# Edits to a minibinder against an HD domain-containing protein

The target is an HD domain-containing protein from *Salipaludibacillus agaradhaerens*.

Target sequence: MRVIELKGLILNAENWVKQLFGEDTSGHDFYHTDRVRKAARTIAEKEGADAELCELAALLHDAGDDKFHPSEEAGKQFVKRWLQKQEVTNETIEKLVDIIETVSFKGGNNRPPASLEARVVQDADRLDAIGAIGIARCFMFAGYKGEAMYHPELKPRDIITKEAYRQERSSAINHFYEKLLKLSELMTTETGKQMARERHQFLETFLHEFFAEWEGQR

Starting design: SREERWRRRARRLAKLYDLSAEQEKELYDKFEELLEILDEESLIKAFFAVLFNIVFGDDDFSIDDFR

Folding the sequences together gives this model.
């Protein structure tokens, strides 16, 4: 694989993903993808990973999401077929597909990352769920689902499976305890861990202020 | 409108895949049948299934599965 080909492929992927998502999104918009590829590049450079491969995988990671396709296999083939029309090796395609499959976290067990690049992109994707933007996304999603921002009598669920997540009612605040506050400990690269600690601290600060305001203390 | 938003999406992706006028019409026509039946989540899945079939000539995904 040549560096010149990857840079051209990154530009093609960016345009492709922009057109796929457009202006009509449900939380899987181009801007999420753009933030993830920026974080992935930052982490890759500090970790000594292949930054261009990481950036490319991050750009493509949601194009095959099963929210957009009738099945996970359909989504995988959609991305794979696009890559096959590009002038890239089958080896590169298999590396990208492997990374993308690893990053597709569905509230359960994904295959563990096999490569440093997969760990980089996985960390970058998880980072977008926490910190300031993660908080905003959390409340937007709760609003979309018709859930409250906070309900004191609803307790955080002890175990989050894909089925429990979809069936039981919760709140935006409960989602912090069910998932967001747990993501920093799941980071697999040292750079991802450092970035996640900073974003985690912001989550804790937000919660402190939220409850103080809820109780009229501020 | 909802119909206008989806028509714009179809046109945008027809350009992306260099679809003929006939293929673009096929994309929207096959999808339009479902516009009045499906919610937005199911509709986007149906749209990409139709697009996949037209672009790749593949019968792996049938629009009839959404009817």
């Amino acid at each position: 694989m040549r560096v010149i080909e990857l840079k051209g492929l990154i530009l093609n992927a960016e345009n492709w993903v922009k057109q796929l998502f457009g202006e009509d999104t449900s939380g899987h918009d181009f801007y999420h993808t753009d933030r993830v590829r920026k974080a992935a590049r930052t982490i890759a450079e500090k970790e000594g990973a292949d930054a261009e491969l990481c950036e490319l995988a991050a750009l493509l990671h949601d194009a095959g999401d099963d929210k957009f396709h009738p099945s996970e296999e359909a989504g995988k083939q959609f991305v794979k077929r696009w890559l096959q029309k590009q002038e890239v090796t089958n080896e590169t395609i298999e590396k990208l597909v492997d990374i993308i499959e690893t990053v597709s976290f569905k509230g359960g067990n994904n295959r563990p990352p096999a490569s440093l690049e997969a760990r980089v992109v996985q960390d970058a994707d998880r980072l977008d769920a926490i910190g300031a933007i993660g908080i905003a996304r959390c409340f937007m999603f709760a609003g979309y689902k018709g859930e409250a921002m906070y309900h004191p009598e609803l307790k955080p669920r002890d175990i989050i499976t894909k089925e429990a997540y979809r069936q039981e009612r919760s709140s935006a605040i409960n989602h912090f305890y069910e998932k967001l506050l747990k993501l920093s400990e799941l980071m697999t690269t040292e750079t991802g861990k450092q970035m996640a600690r900073e974003r985690h601290q912001f989550l804790e600060t937000f919660l402190h202020e939220f409850f103080a305001e809820w109780e009229g203390q501020r | 409108s909802r119909e206008e938003r989806w028509r714009r999406r179809a046109r945008r992706l027809a350009k992306l895949y260099d679809l003929s006028a006939e293929q673009e019409k096929e994309l929207y026509d096959k999808f339009e049948e479902l516009l009045e039946i499906l919610d937005e989540e199911s509709l986007i899945k149906a749209f990409f299934a139709v697009l996949f079939n037209i672009v790749f000539g593949d019968d792996d995904f049938s629009i009839d599965d959404f009817r």

All structures and binding effects described here are predicted by computation rather than measured.

## Leu13Thr

The Leu13Thr mutant is predicted to bind worse than the starting design. Leu13, in the binder's first helix, rests against target Gln19 and Leu20. With the smaller, more polar threonine, no reliable complex emerges, perhaps because hydrophobic cover is lost. Leucine stays.

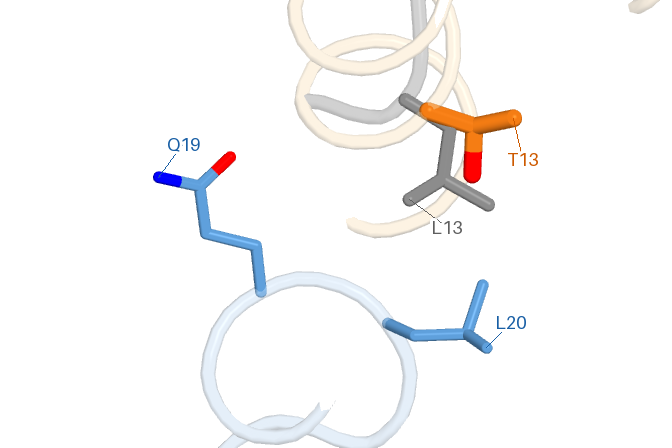
Leu13Thr beside target Gln19 and Leu20, with the old side chain gray, the new one orange and target residues blue. Throughout, dashed lines are the polar contacts of just the one model drawn; the discussion ignores those that don't recur across predictions.

## Phe52Met

Phe52Met is predicted to strengthen binding and gives the new working design. In the binder's third helix, phenylalanine meets target Gln77, Phe78 and Arg81. Methionine keeps only Phe78, which binder Leu51 stops touching. These losses do not explain the gain, though a flexible chain may fit more easily.

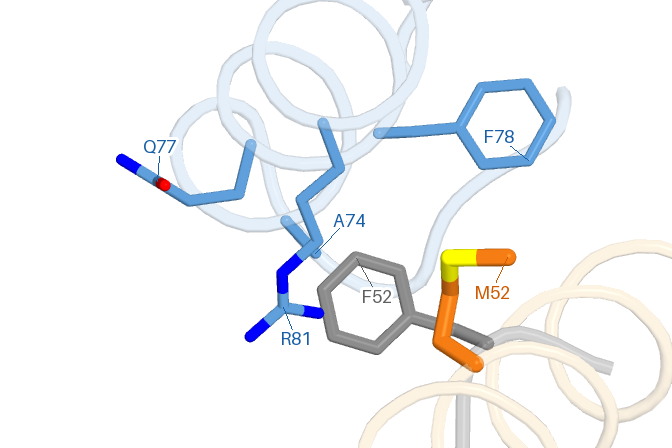
Phe52Met with target Ala74, Gln77, Phe78 and Arg81.

## Arg12Met

Arg12Met is predicted to weaken binding greatly and is discarded. The binder's first-helix arginine lies against target Gln19 and hydrogen-bonds to its backbone. Methionine's side chain cannot donate that bond, which may be why the binder's placement becomes uncertain.

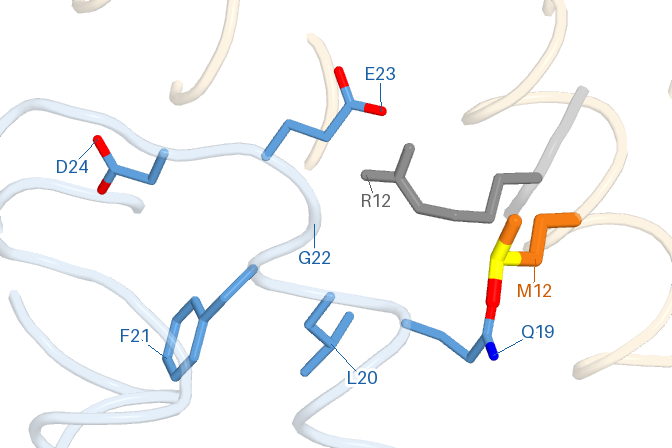
Arg12Met beside target residues Gln19 through Asp24.

## Arg12Gln and Asp58Ser

Combining Arg12Gln with Asp58Ser yields a mutant predicted to bind far worse, and neither is kept. Glutamine may be too short to reach target Gln19's backbone, while serine cannot form binder Asp58's salt bridge to target Arg81. Either loss could account for the unresolved binding mode.

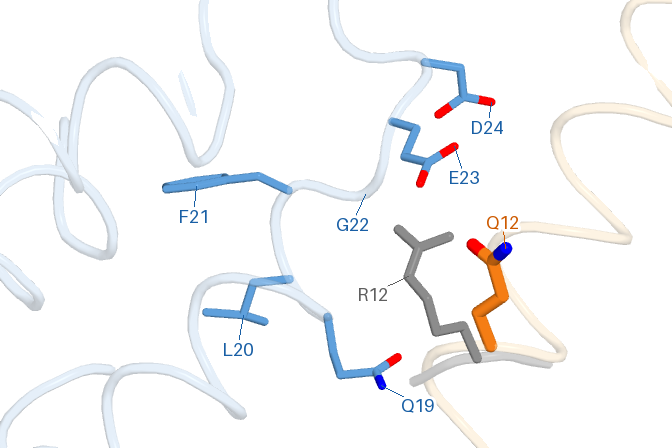
Arg12Gln beside target residues Gln19 through Asp24.

## Phe48Tyr

With Phe48Tyr, the design is predicted to bind better, and the edit is carried forward. This third-helix ring retains its contacts with target Leu20, Phe68, His69 and Phe78. The added hydroxyl hydrogen-bonds to Leu20's backbone, plausibly supplying a polar anchor without sacrificing packing.

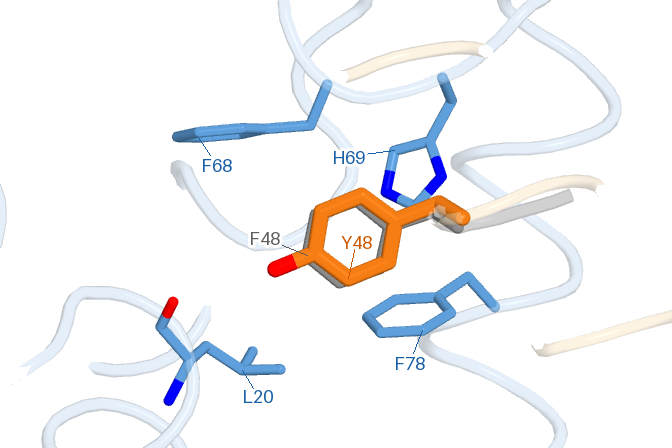
Phe48Tyr among target Leu20, Phe68, His69 and Phe78.

## Arg5Tyr and Tyr17Asp

Arg5Tyr and Tyr17Asp together are predicted to weaken binding severely and are dropped. In the binder's first helix, Arg5 only grazes target Asp24, and Tyr17 brushes target Trp16 and Phe78. The mutant has no dependable docked position. A negative charge beside those rings may be costly, but the edits' effects cannot be separated.

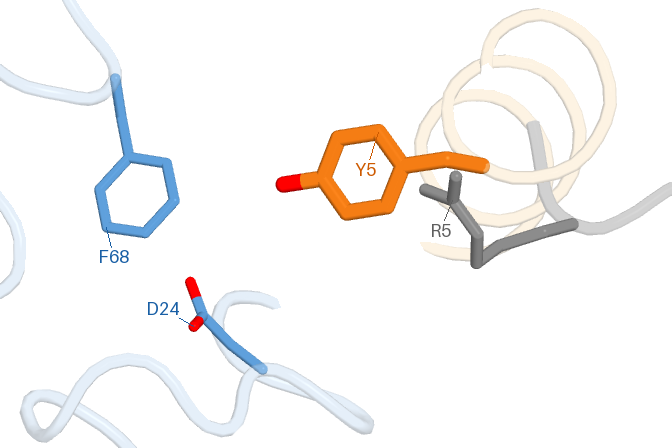
Arg5Tyr with target Asp24 and Phe68.

## Phe56Tyr and Ile63Val

The mutant carrying Phe56Tyr and Ile63Val is predicted to bind better and becomes the working design. Binder Phe56, in the third helix, lies against target Arg81 and Lys85; tyrosine keeps the first contact and hydrogen-bonds to the second. Binder Arg12 also gains a bond to target Leu20's backbone. Loop position 63 has no lasting target contact with either residue, yet its contribution cannot be excluded.

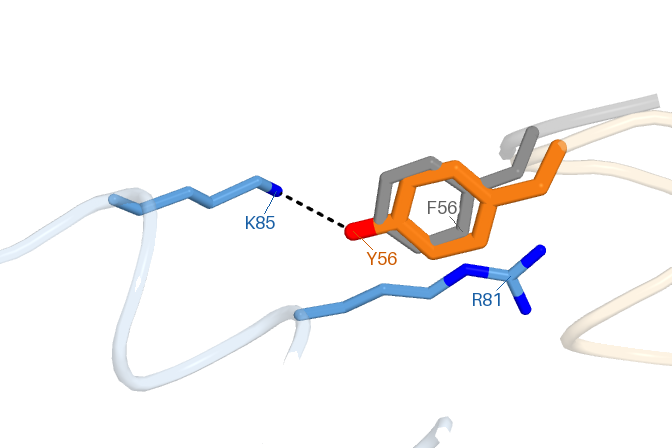
Phe56Tyr with target Arg81 and Lys85.

## Arg12Tyr

Arg12Tyr is predicted to weaken binding sharply, so arginine remains. Tyrosine still touches target Gln19 but loses Gly22 and the backbone bonds to Gln19 and Leu20. Binder Leu13, Leu16 and Tyr56 lose interactions too. Arginine's reach and multiple hydrogen-bond donors appear to secure this helix.

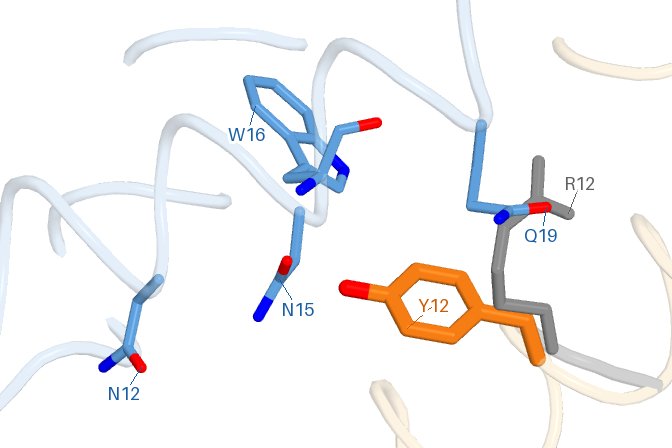
Arg12Tyr with target Asn12, Asn15, Trp16 and Gln19, the old binder superimposed on the new pose.

## Tyr17Met and Ser62Thr

Pairing Tyr17Met with Ser62Thr is predicted to weaken binding, and both are set aside. Methionine gives up binder Tyr17's light contacts with target Trp16, Phe78 and Lys85, while loop position 62 has no steady target partner before or after. Binder Leu16 and Met52 gain packing, but Arg12 loses its bond to target Leu20.

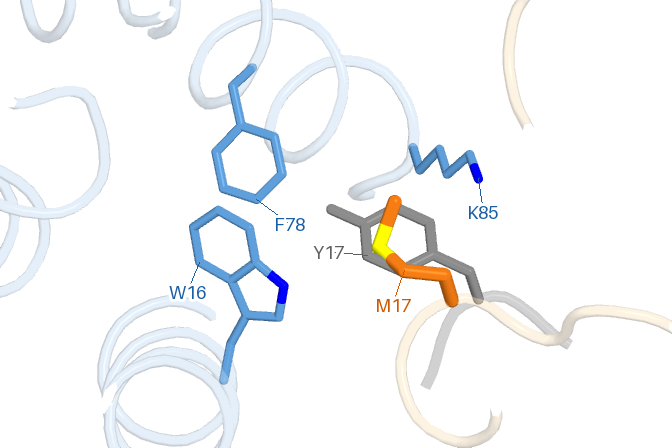
Tyr17Met near target Trp16, Phe78 and Lys85.

## Leu43Ala and Val50Phe

The Leu43Ala and Val50Phe mutant is predicted to bind worse and is not retained. Neither third-helix position consistently touches the target, so the size changes may disturb the binder's own packing. Target Leu20 gains binder Leu16 but loses Arg12 and Leu13, and target Phe68 loses binder Lys45.

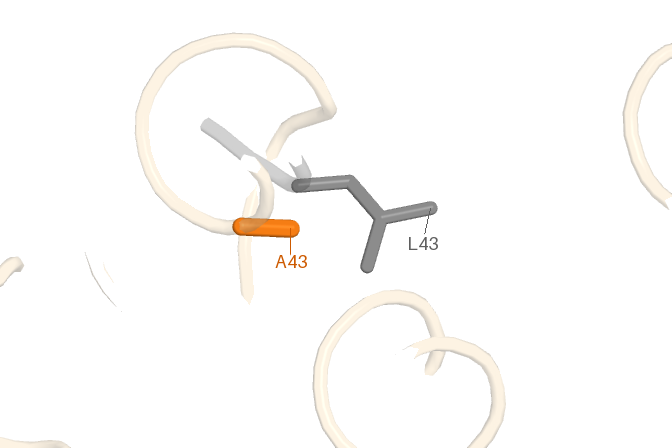
Leu43Ala, with no target residue near enough to draw.

## Leu13Gln and Lys45Ala

Together, Leu13Gln and Lys45Ala are predicted to weaken binding greatly, leaving the working design unchanged. Glutamine puts a polar group against target Leu20, and alanine removes the long third-helix side chain lying along target Lys67, Phe68, His69 and Pro70. Either could explain why no convincing complex forms.

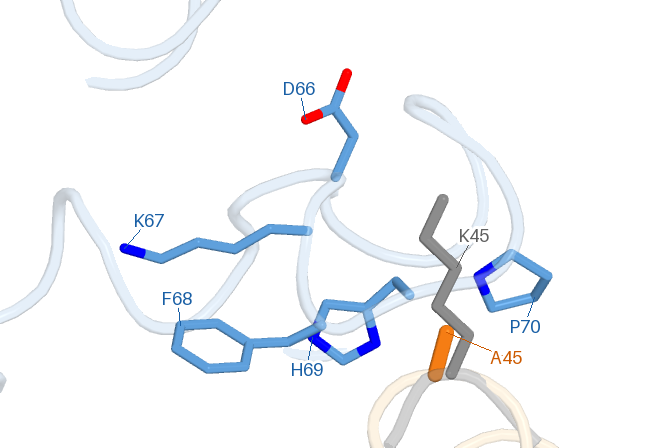
Lys45Ala beside target residues Asp66 through Pro70, the mutant superimposed on the earlier design's pose.

## Ala49Lys and Tyr56Arg

With Ala49Lys and Tyr56Arg, the design is predicted to bind much worse, and both are rejected. Lysine may crowd target Pro70, which the binder's small third-helix alanine touches. Arginine brings positive charge toward target Arg81 and Lys85. The mutant's docking is too uncertain to show new contacts.

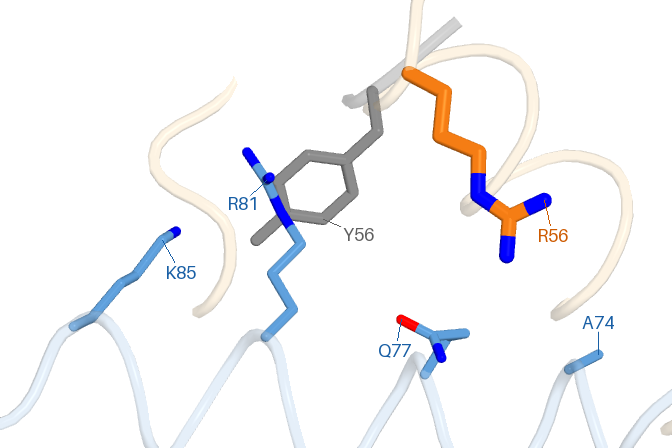
Tyr56Arg with target Ala74, Gln77, Arg81 and Lys85.

## Tyr17Met

Tyr17Met alone is predicted to weaken binding, so tyrosine stays. The light contacts with target Trp16, Phe78 and Lys85 vanish again. Despite added packing by binder Leu16, Tyr48 and Met52, Arg12's bond to target Leu20 and Lys45's contact with target Phe68 are lost. The ring may help position the first helix.

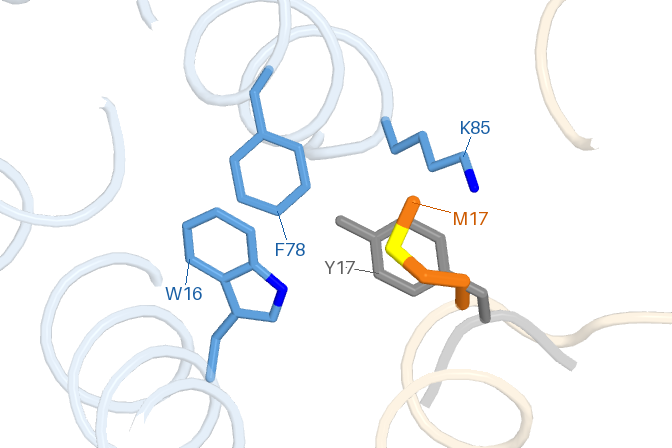
Tyr17Met with target Trp16, Phe78 and Lys85.

## Phe61Tyr

Phe61Tyr is predicted to leave binding essentially unchanged and is not adopted here. Either ring in this binder loop rests on target Pro70. The hydroxyl finds no target partner, and binder Arg12 loses its bond to target Leu20.

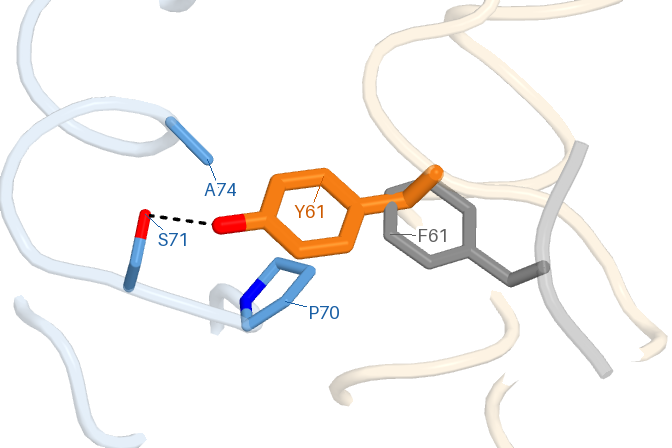
Phe61Tyr with target Pro70, Ser71 and Ala74, the old binder superimposed on the new pose.

## Tyr56Arg

By itself, Tyr56Arg is predicted to weaken binding drastically and is discarded. No trustworthy complex remains once the binder's tyrosine is gone from target Arg81 and Lys85. Loss of the ring and charge repulsion are both plausible causes, and this edit could suffice to explain the result with Ala49Lys.

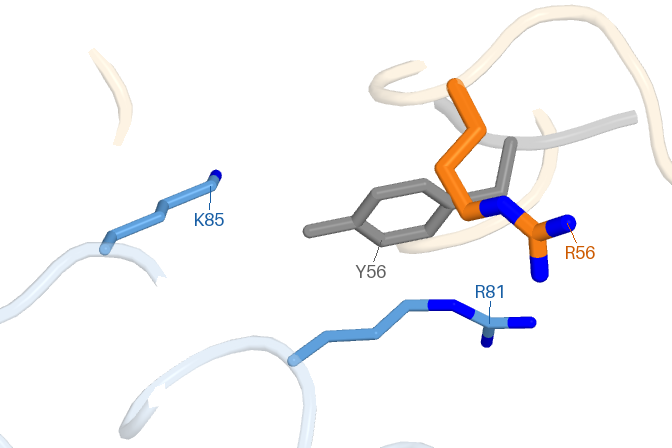
Tyr56Arg facing target Arg81 and Lys85.

## Arg5Lys

The Arg5Lys mutant is predicted to bind about as well as the working design, which stands. Lysine preserves the charge but drops the marginal contact with target Asp24, suggesting that this contact matters little.

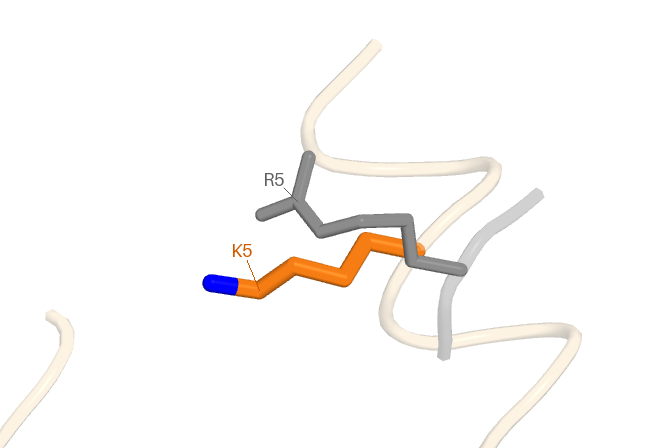
Arg5Lys, with no target residue within drawing range.

## Ile44Leu and Tyr56Met

Ile44Leu with Tyr56Met is predicted to weaken binding greatly, and neither is kept. Leucine reshapes the third-helix side chain touching target Phe68; methionine removes the ring and hydroxyl facing target Arg81 and Lys85. The binder cannot be placed with confidence. This fits a need for an aromatic residue at 56, although Ile44Leu may contribute.

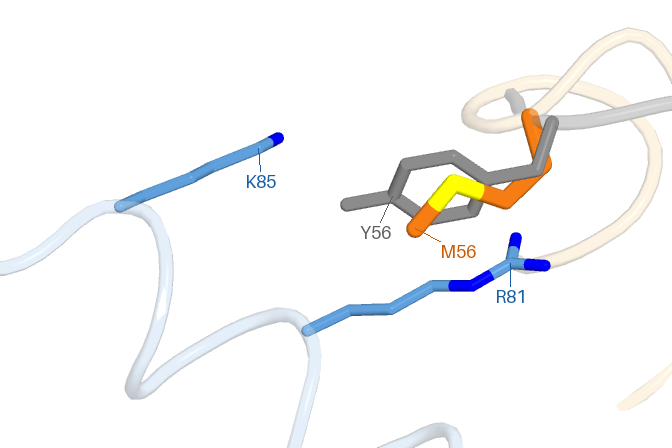
Tyr56Met beside target Arg81 and Lys85.

## Phe31Val and Phe61Tyr

Phe31Val combined with Phe61Tyr is predicted to strengthen binding, and both enter the working design. Binder Tyr61 keeps target Pro70 and now hydrogen-bonds to Ser71. Binder Asp58 gains packing against target Arg81, while Leu13 loses target Leu20. Second-helix position 31 has no persistent target contact, but since Phe61Tyr alone is neutral, valine presumably helps indirectly, perhaps by letting the loop settle.

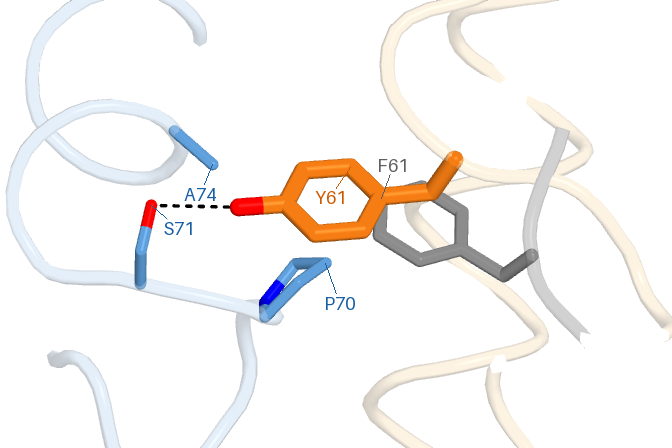
Phe61Tyr beside target Pro70, Ser71 and Ala74.

## The resulting design

The best design overall carries Phe31Val, Phe48Tyr, Phe52Met, Phe56Tyr, Phe61Tyr and Ile63Val. It is predicted to bind far better than the start, with a confidently modelled interface.

Final design: SREERWRRRARRLAKLYDLSAEQEKELYDKVEELLEILDEESLIKAFYAVLMNIVYGDDDYSVDDFR

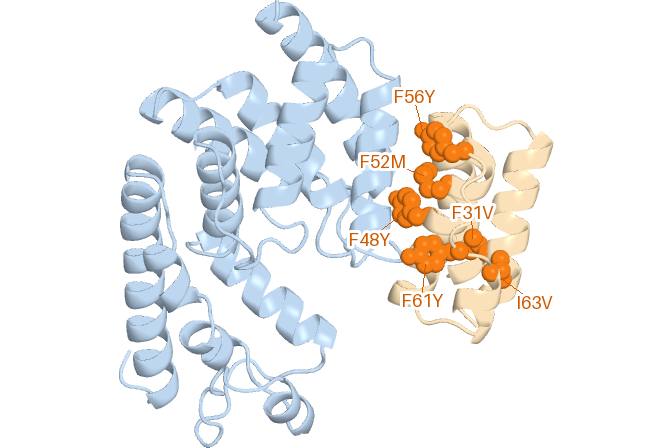
The final complex, with the target pale blue, the binder pale orange and side chains differing from the start as orange spheres.

## What this target wants from a binder

In the binder's first helix, the predictions favor arginine at 12, bonding to the backbone of target Gln19 and Leu20, with leucine at 13 and tyrosine at 17 near target Trp16. Binder Leu16 packs against all three of these target residues, and Arg9 pairs with target Asp24, though neither is varied.

In the third helix, they favor tyrosine at 48 among target Phe68, His69 and Phe78, methionine at 52 against Phe78, and an aromatic ring at 56 against Arg81 and Lys85. The hydrogen bonds from 48 and 56 are absent in the final model, so packing appears the steadier feature. Binder Ile44, Lys45 and Asp58, varied only in paired edits, engage target Phe68, the Lys67–Pro70 loop and Arg81, respectively. Tyrosine at 61 is favored when accompanied by valine at 31.

The predictions argue against replacing the binder's Arg12, making position 13 polar, removing the ring at 17, or placing positive charge at 56. Positions away from the interface also call for care, since edits there can shift predicted binding in either direction.